Q: The target is Tdpoz3 from Araneoidea, possibly a single domain of it: MCISNSVVGEMYKADDLKEDFETLYAEGILSDVKLRTANFTFQAHKNILSVRSPVFRAMFTTEMKEKTQECIDIPDLEDDTLHKMLLYVYTNS

The starting binder is a nanobody, numbered sequentially along its chain: EVQLVESGGGLVQTGDSLRLSCAASGSTSNILFMAWFRQAPGKQRELVARVAKTGTAQYADFAKVRFTISRDTAKQTVYLQMSSLRPEDTAVYYCAVTRNGEYYWGQGTQVTVSS

Structure prediction before any mutation:
Amino acid sequence: MCISNSVVGEMYKADDLKEDFETLYAEGILSDVKLRTANFTFQAHKNILSVRSPVFRAMFTTEMKEKTQECIDIPDLEDDTLHKMLLYVYTNS
Amino acid sequence: EVQLVESGGGLVQTGDSLRLSCAASGSTSNILFMAWFRQAPGKQRELVARVAKTGTAQYADFAKVRFTISRDTAKQTVYLQMSSLRPEDTAVYYCAVTRNGEYYWGQGTQVTVSS
């Protein structure tokens, strides 16, 4: 599949990549993994997690079954803790 | 900085409905999420629901059927409509917002559901 010149010319005006990554996290745009606490499911992106966390990098690069790679249970982690961690991962905030 | 004022808590009976409200004031631009958490005695604080600035809402499993989160952008107010309340919903409910990488919390409003 080839991307035309007209598609390349229609880019968002990027003032701040931090805001773009906040949106990526908040909206789950093209998310490919779910992180599940005891009661809540967060959407996330394997490439972002892998670049920011050696634990996630190891988890995603050691071959696992496709279902195991789609959803990761973290039942002992509090919801607000995971949210703060994800916000930091995506925005360095 | 953001100030949060919660209202709508109280004592109700099993099966009743309640609507919680939380108004944000101060520096309210760039709020990423408005959310409701709850904490019952002796339990961890848990996320009930959150709504992004675009209106996308996400719910804890226990809340998906019985609770509805909504956001009034003009008033910078978040609501939690709770229906078919059960004794296990008894908790302090906290409003929270995420702005510029920081959490801001309300003082909480008590919801007590008697059998």

How does it sit?

A: Its CDRs meet the target's helices around E22, Y25, A26, E27 and H83, while its framework lies against target N39, F40 and E78 to D80. All structures and outcomes here come from computation, with nothing measured by experiment. Each trial is compared with the baseline, the best design so far.

Q: The first trial pairs F33W in CDR1 with G101L in CDR3. F33 rests against target Y25, A26 and H83; G101 grazes target L87 and S93. Beneficial, detrimental or neutral?

A: Detrimental, by prediction. No reliable binding mode emerges. Added bulk may crowd the interface, but either mutation could be responsible.

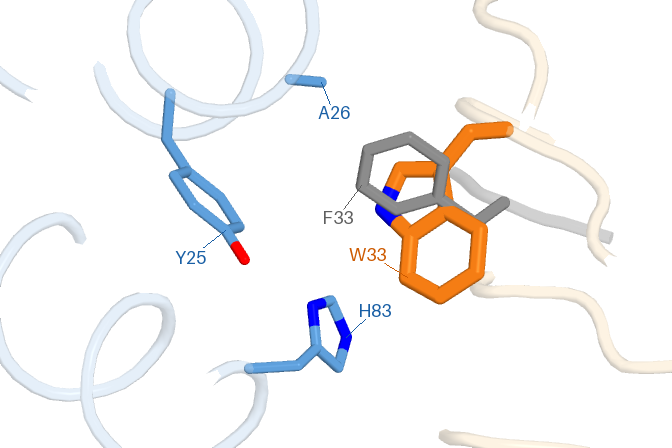
F33W beside target Y25, A26 and H83, with the old side chain gray, the new one orange and target residues blue. Only one of the repeated predictions is pictured each time, with dashes for its possible hydrogen bonds; only those that persist from model to model count as bonds in the text.

Q: A52 in CDR2 just brushes target A26 and E27. Is A52Y worth it?

A: Probably not; binding is predicted to fall. The model cannot place this binder with confidence, perhaps because a ring has no room there.

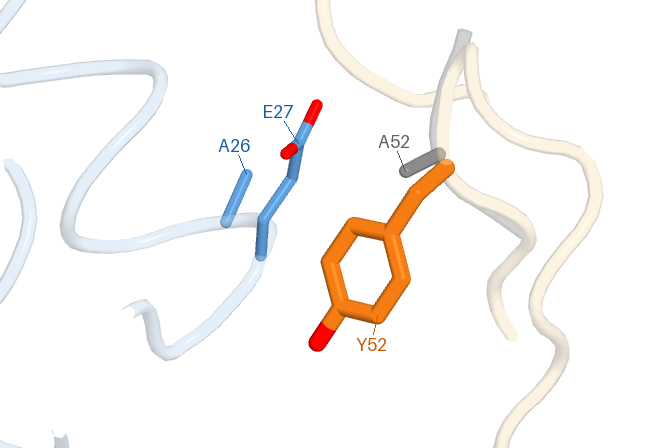
A52Y beside target A26 and E27.

Q: Back at F33, against target Y25, A26 and H83, what does F33L alone do to binding?

A: Predicted binding increases, making this the baseline. Leucine keeps target Y25 and A26 but leaves H83. Binder T98 trades its hydrogen bond to target H83 for one to E22, and binder L47 and A52 gain packing. A smaller hydrophobic side chain may let the surfaces settle together.

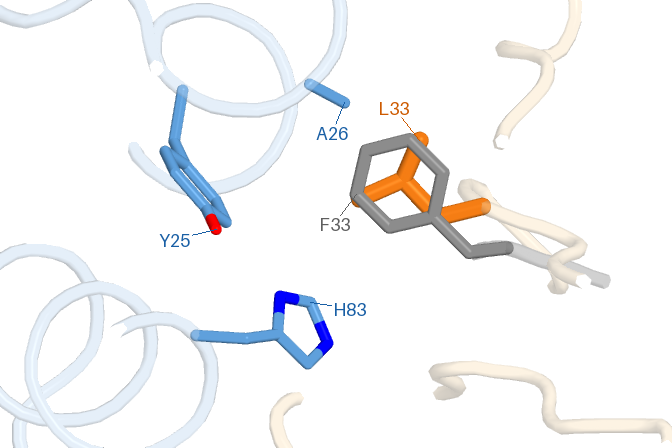
F33L beside target Y25, A26 and H83.

Q: Y59 in CDR2 has only a glancing contact with target F40. True or false: Y59R strengthens binding.

A: False; predicted binding is essentially unchanged. Arginine is just as peripheral, so the baseline stays.

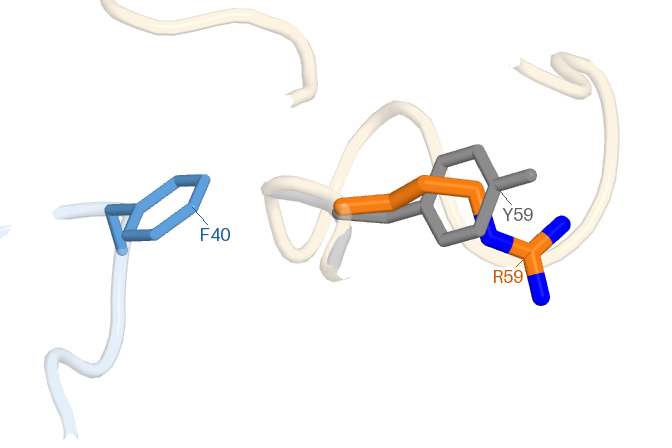
Y59R beside target F40.

Q: In CDR2, R50 hydrogen-bonds to target Y25 and Q58 to target Q43, and both lie against target F40. Would you expect R50N with Q58R to help?

A: No, the pair should hinder engagement. The binder adopts another pose, with N50 hydrogen-bonded to target E27 and R58 in a salt bridge with target D20. These apparently cannot replace the old contacts, though neither mutation is isolated.

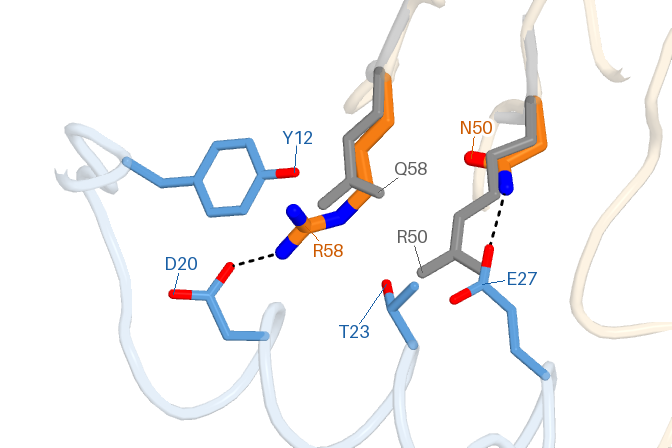
R50N and Q58R in overlaid models, with target Y12, D20, T23 and E27.

Q: N30 in CDR1 skims target E19. Which label fits N30H: beneficial, detrimental or neutral?

A: Detrimental, in the model. Histidine packs against target E19 and hydrogen-bonds to it, so the contacts do not explain the loss.

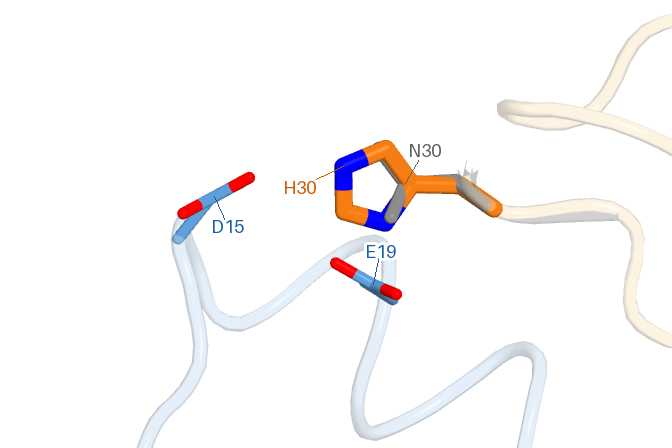
N30H beside target D15 and E19.

Q: L32, also in CDR1, leans on target E22. Is L32T worth making?

A: Probably, yes. A large gain is predicted, and it joins the baseline. Threonine keeps the packing and adds a hydrogen bond to target E22; a hydroxyl likely suits that carboxylate better than leucine's hydrocarbon. Binder T98 switches back to target H83, and binder R50 regains packing with target F42.

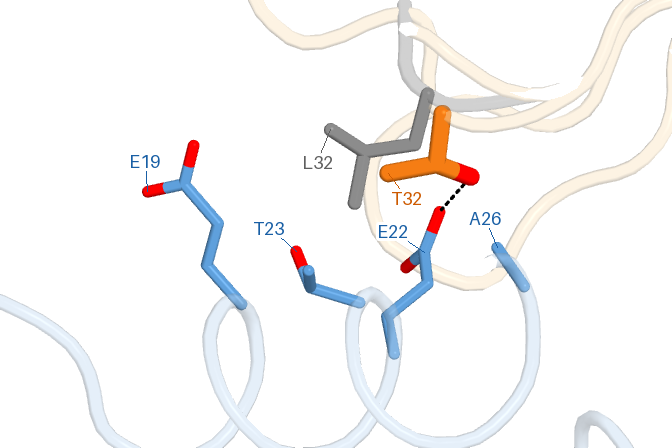
L32T beside target E19, E22, T23 and A26.

Q: T98 in CDR3 now hydrogen-bonds to target H83 and touches target E22 and L87. What is the impact of T98Y?

A: Predicted binding drops sharply. Tyrosine keeps the packing but bonds to target T91 instead of H83, and binder R50 loses target F42. The long ring may disturb the surrounding fit.

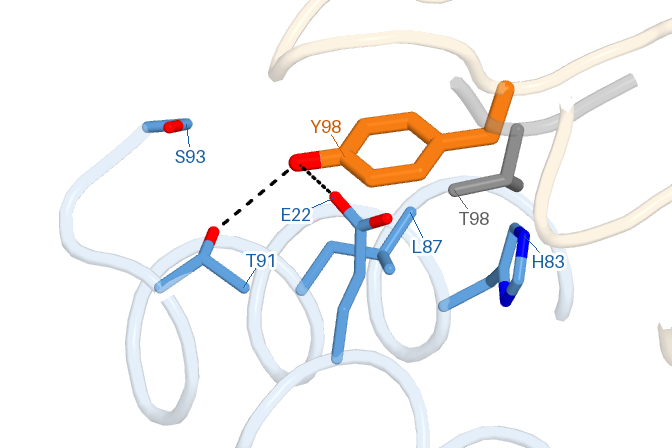
T98Y beside target E22, H83, L87, T91 and S93.

Q: The backbone of N100 in CDR3 hydrogen-bonds to target K18 and E22. True or false: N100G improves binding.

A: False; little change is expected, and the baseline stands. Glycine makes the same backbone bonds, so the side chain seems dispensable.

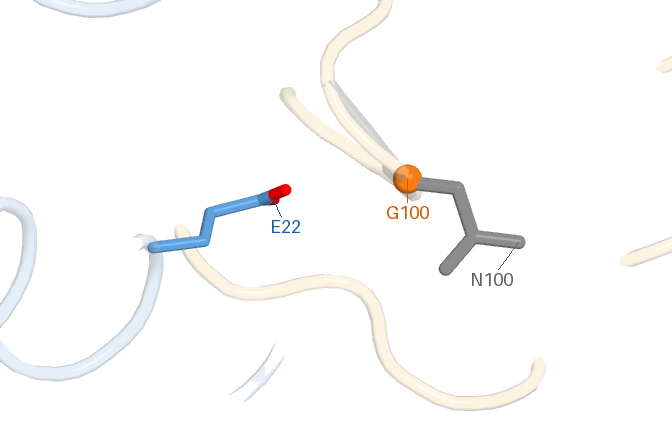
N100G beside target E22.

Q: R50 contacts target Y25, F40 and F42, and T98 contacts target E22, H83 and L87. Would R50K with T98K help?

A: No, the pair should hinder engagement badly. No dependable pose is found. Lysine lacks both arginine's flat guanidinium and threonine's compact shape, and either loss could matter.

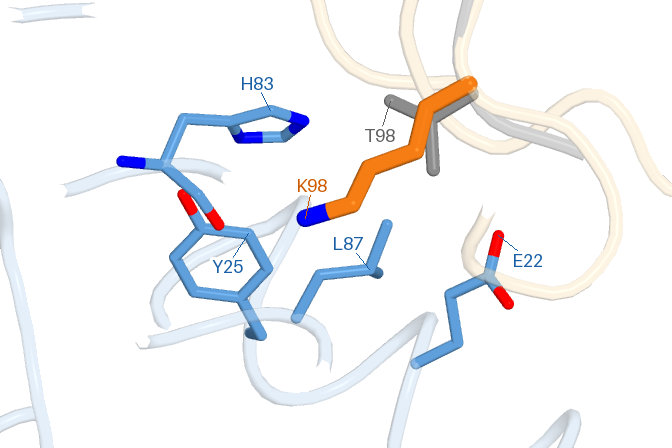
T98K in overlaid models, with target E22, Y25, H83 and L87.

Q: N30 now rests against target E19. Is N30P beneficial, detrimental or neutral?

A: Neutral, by prediction. Proline keeps that contact, suggesting the amide is not needed. The baseline retains asparagine.

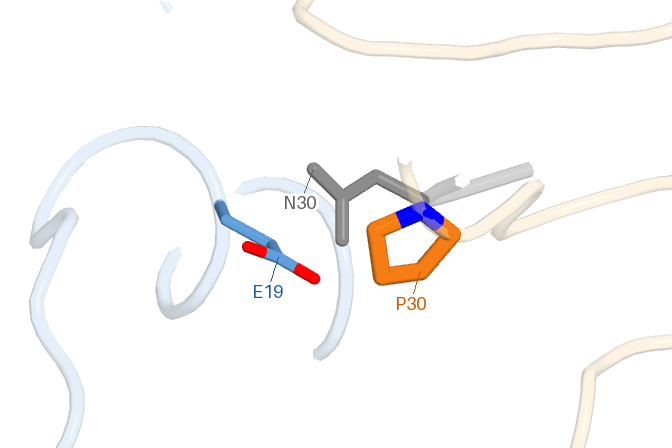
N30P beside target E19.

Q: Q58 touches target F40, and Y103 in CDR3 lies against target H83 and K84. Are Q58W and Y103D worth making together?

A: Probably, yes. A gain is predicted, and both enter the baseline. W58 spans target E27 and F40, while binder T54 loses its hydrogen bonds to E27. D103 hydrogen-bonds to target H83 but sits near the like charge of target D80. Tryptophan's broad face plausibly helps, but the credit cannot be divided.

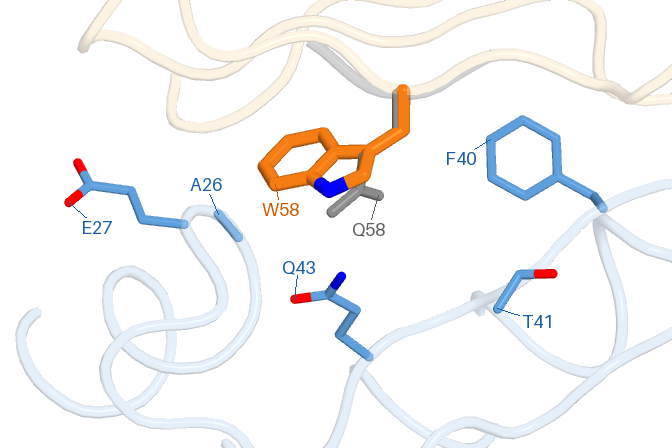
Q58W beside target A26, E27, F40, T41 and Q43.

Q: L33 now rests on target A26. How does L33W affect binding?

A: Predicted binding decreases. Tryptophan also reaches target H83, but binder T98 loses its hydrogen bond there, and binder R50 loses its bond to the side chain of target Y25 and its packing with F42. The ring probably displaces useful neighbors.

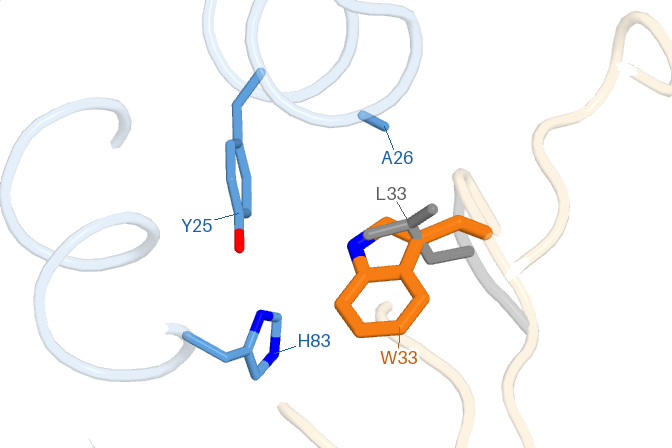
L33W beside target Y25, A26 and H83.

Q: R50 still holds target Y25, F40 and F42, while D103 bonds to target H83 near D80. True or false: R50V with D103M strengthens binding.

A: False; predicted binding gets much weaker, with no trustworthy pose. Methionine removes a like charge, but valine lacks arginine's reach and hydrogen bonding. Losing R50 is a plausible cause, though it is not tested alone.

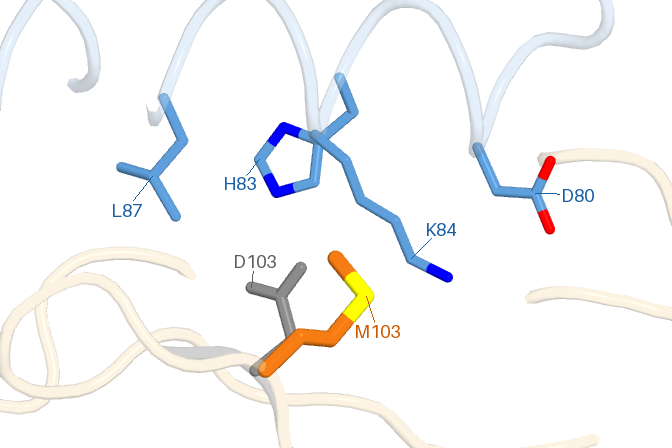
D103M beside target D80, H83, K84 and L87.

Q: T98 bonds to target H83 and touches target L87. Would you expect T98V to help?

A: No, it should hinder engagement severely. The binder moves to a different pose, with V98 against target V55. Valine has threonine's shape without its hydroxyl, suggesting that this group helps hold the pose.

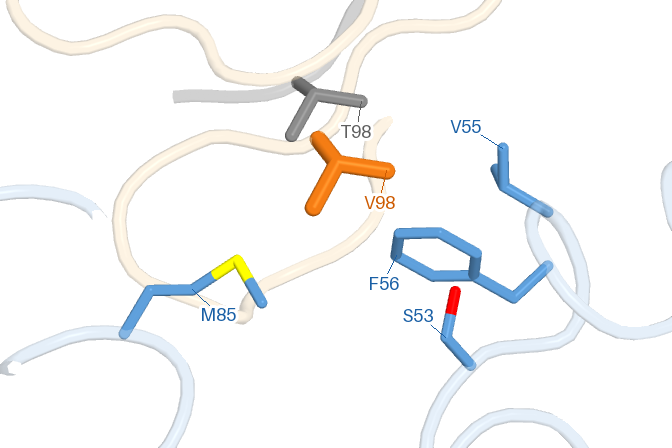
T98V in overlaid models, with target S53, V55, F56 and M85.

Q: G101 makes a backbone hydrogen bond to target E22. Beneficial, detrimental or neutral for G101M?

A: Neutral in the model, so glycine stays. Methionine keeps the bond and packs against target K18, E22, T91 and S93, but binder N30 and N100 lose their hydrogen bonds to the target. Gains and losses may cancel.

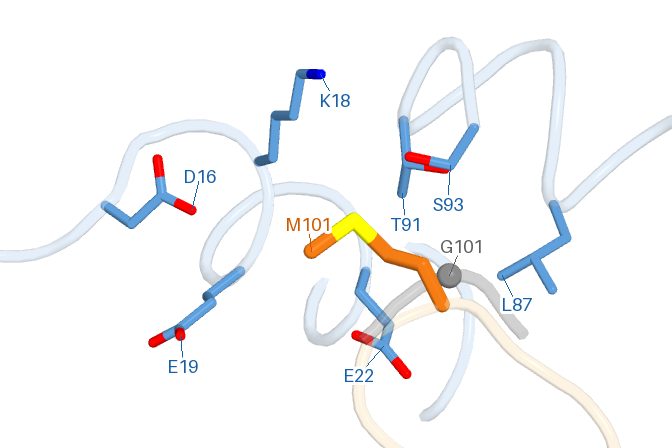
G101M beside target D16, K18, E19, E22, L87, T91 and S93.

Q: With D103 bonded to target H83 and close to target D80, is D103E worth it?

A: Not for binding; no change is expected, and aspartate stays. Glutamate remains near target D80 and loses the H83 bond, which therefore seems to contribute little.

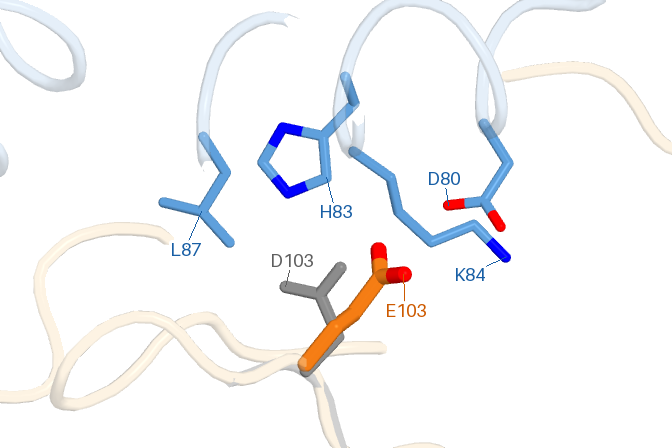
D103E beside target D80, H83, K84 and L87.

Q: What is the impact of T98N, given threonine's contacts with target H83 and L87?

A: Predicted binding falls steeply, although asparagine keeps both contacts. Elsewhere, binder R50 loses target F42, and binder D61 loses a salt bridge with target R36. The local contacts do not explain the drop; threonine's shape may matter alongside its hydroxyl.

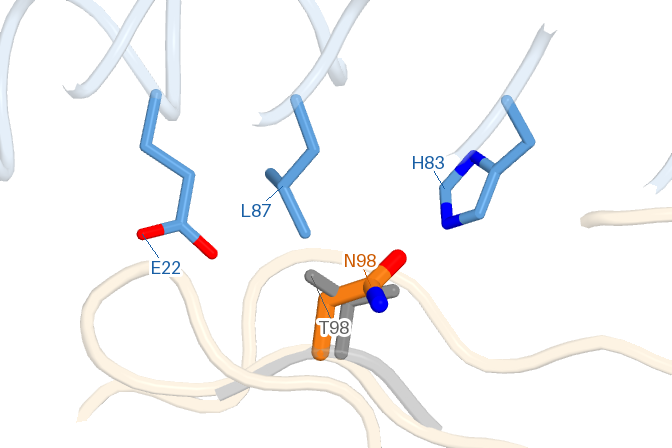
T98N beside target E22, H83 and L87.

Q: L33 sits against target A26. True or false: L33A strengthens binding.

A: False; predicted binding gets far weaker, and no convincing pose remains. Alanine probably leaves a gap, while the aromatic residues seem too large.

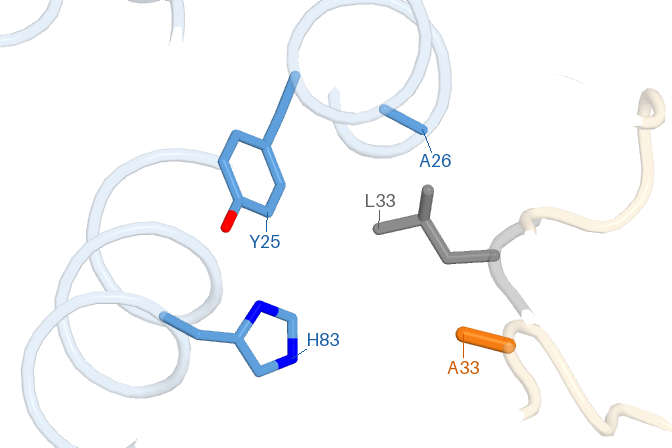
L33A beside target Y25, A26 and H83.

Q: Which design is best overall?

A: The one carrying L32T, F33L, Q58W and Y103D. Its modelled interface is confident, and it is predicted to bind far better than the start.

Its sequence is: EVQLVESGGGLVQTGDSLRLSCAASGSTSNITLMAWFRQAPGKQRELVARVAKTGTAWYADFAKVRFTISRDTAKQTVYLQMSSLRPEDTAVYYCAVTRNGEDYWGQGTQVTVSS

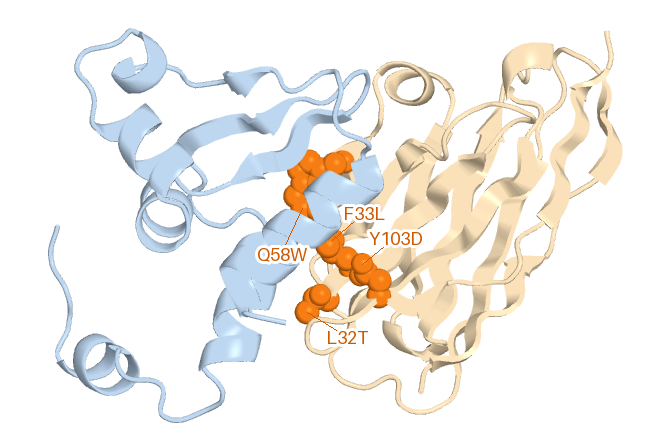
The final complex, with the target pale blue, the binder pale orange and side chains that differ from the start as orange spheres.

Q: What does this target want from a binder?

A: The predictions favor a small hydroxyl at binder position 32 for target E22, a medium hydrophobic side chain at 33 against target A26, and threonine at 98 between target H83 and L87. They support keeping R50 against target Y25, F40 and F42, and W58 with D103, although the evidence for these comes from paired mutations. Framework residues L47, D61 and F37 complete the modelled interface at target F40, F42, D79, R36, N39 and D80, but remain untested.

Binder positions 59, 100 and 101 tolerate some change without predicted gain. The predictions argue against tyrosine at 52, histidine at 30, aromatic rings or alanine at 33, and every tested replacement of T98. They favor side chains that fit while preserving their neighbors' contacts over those that merely touch more of the target.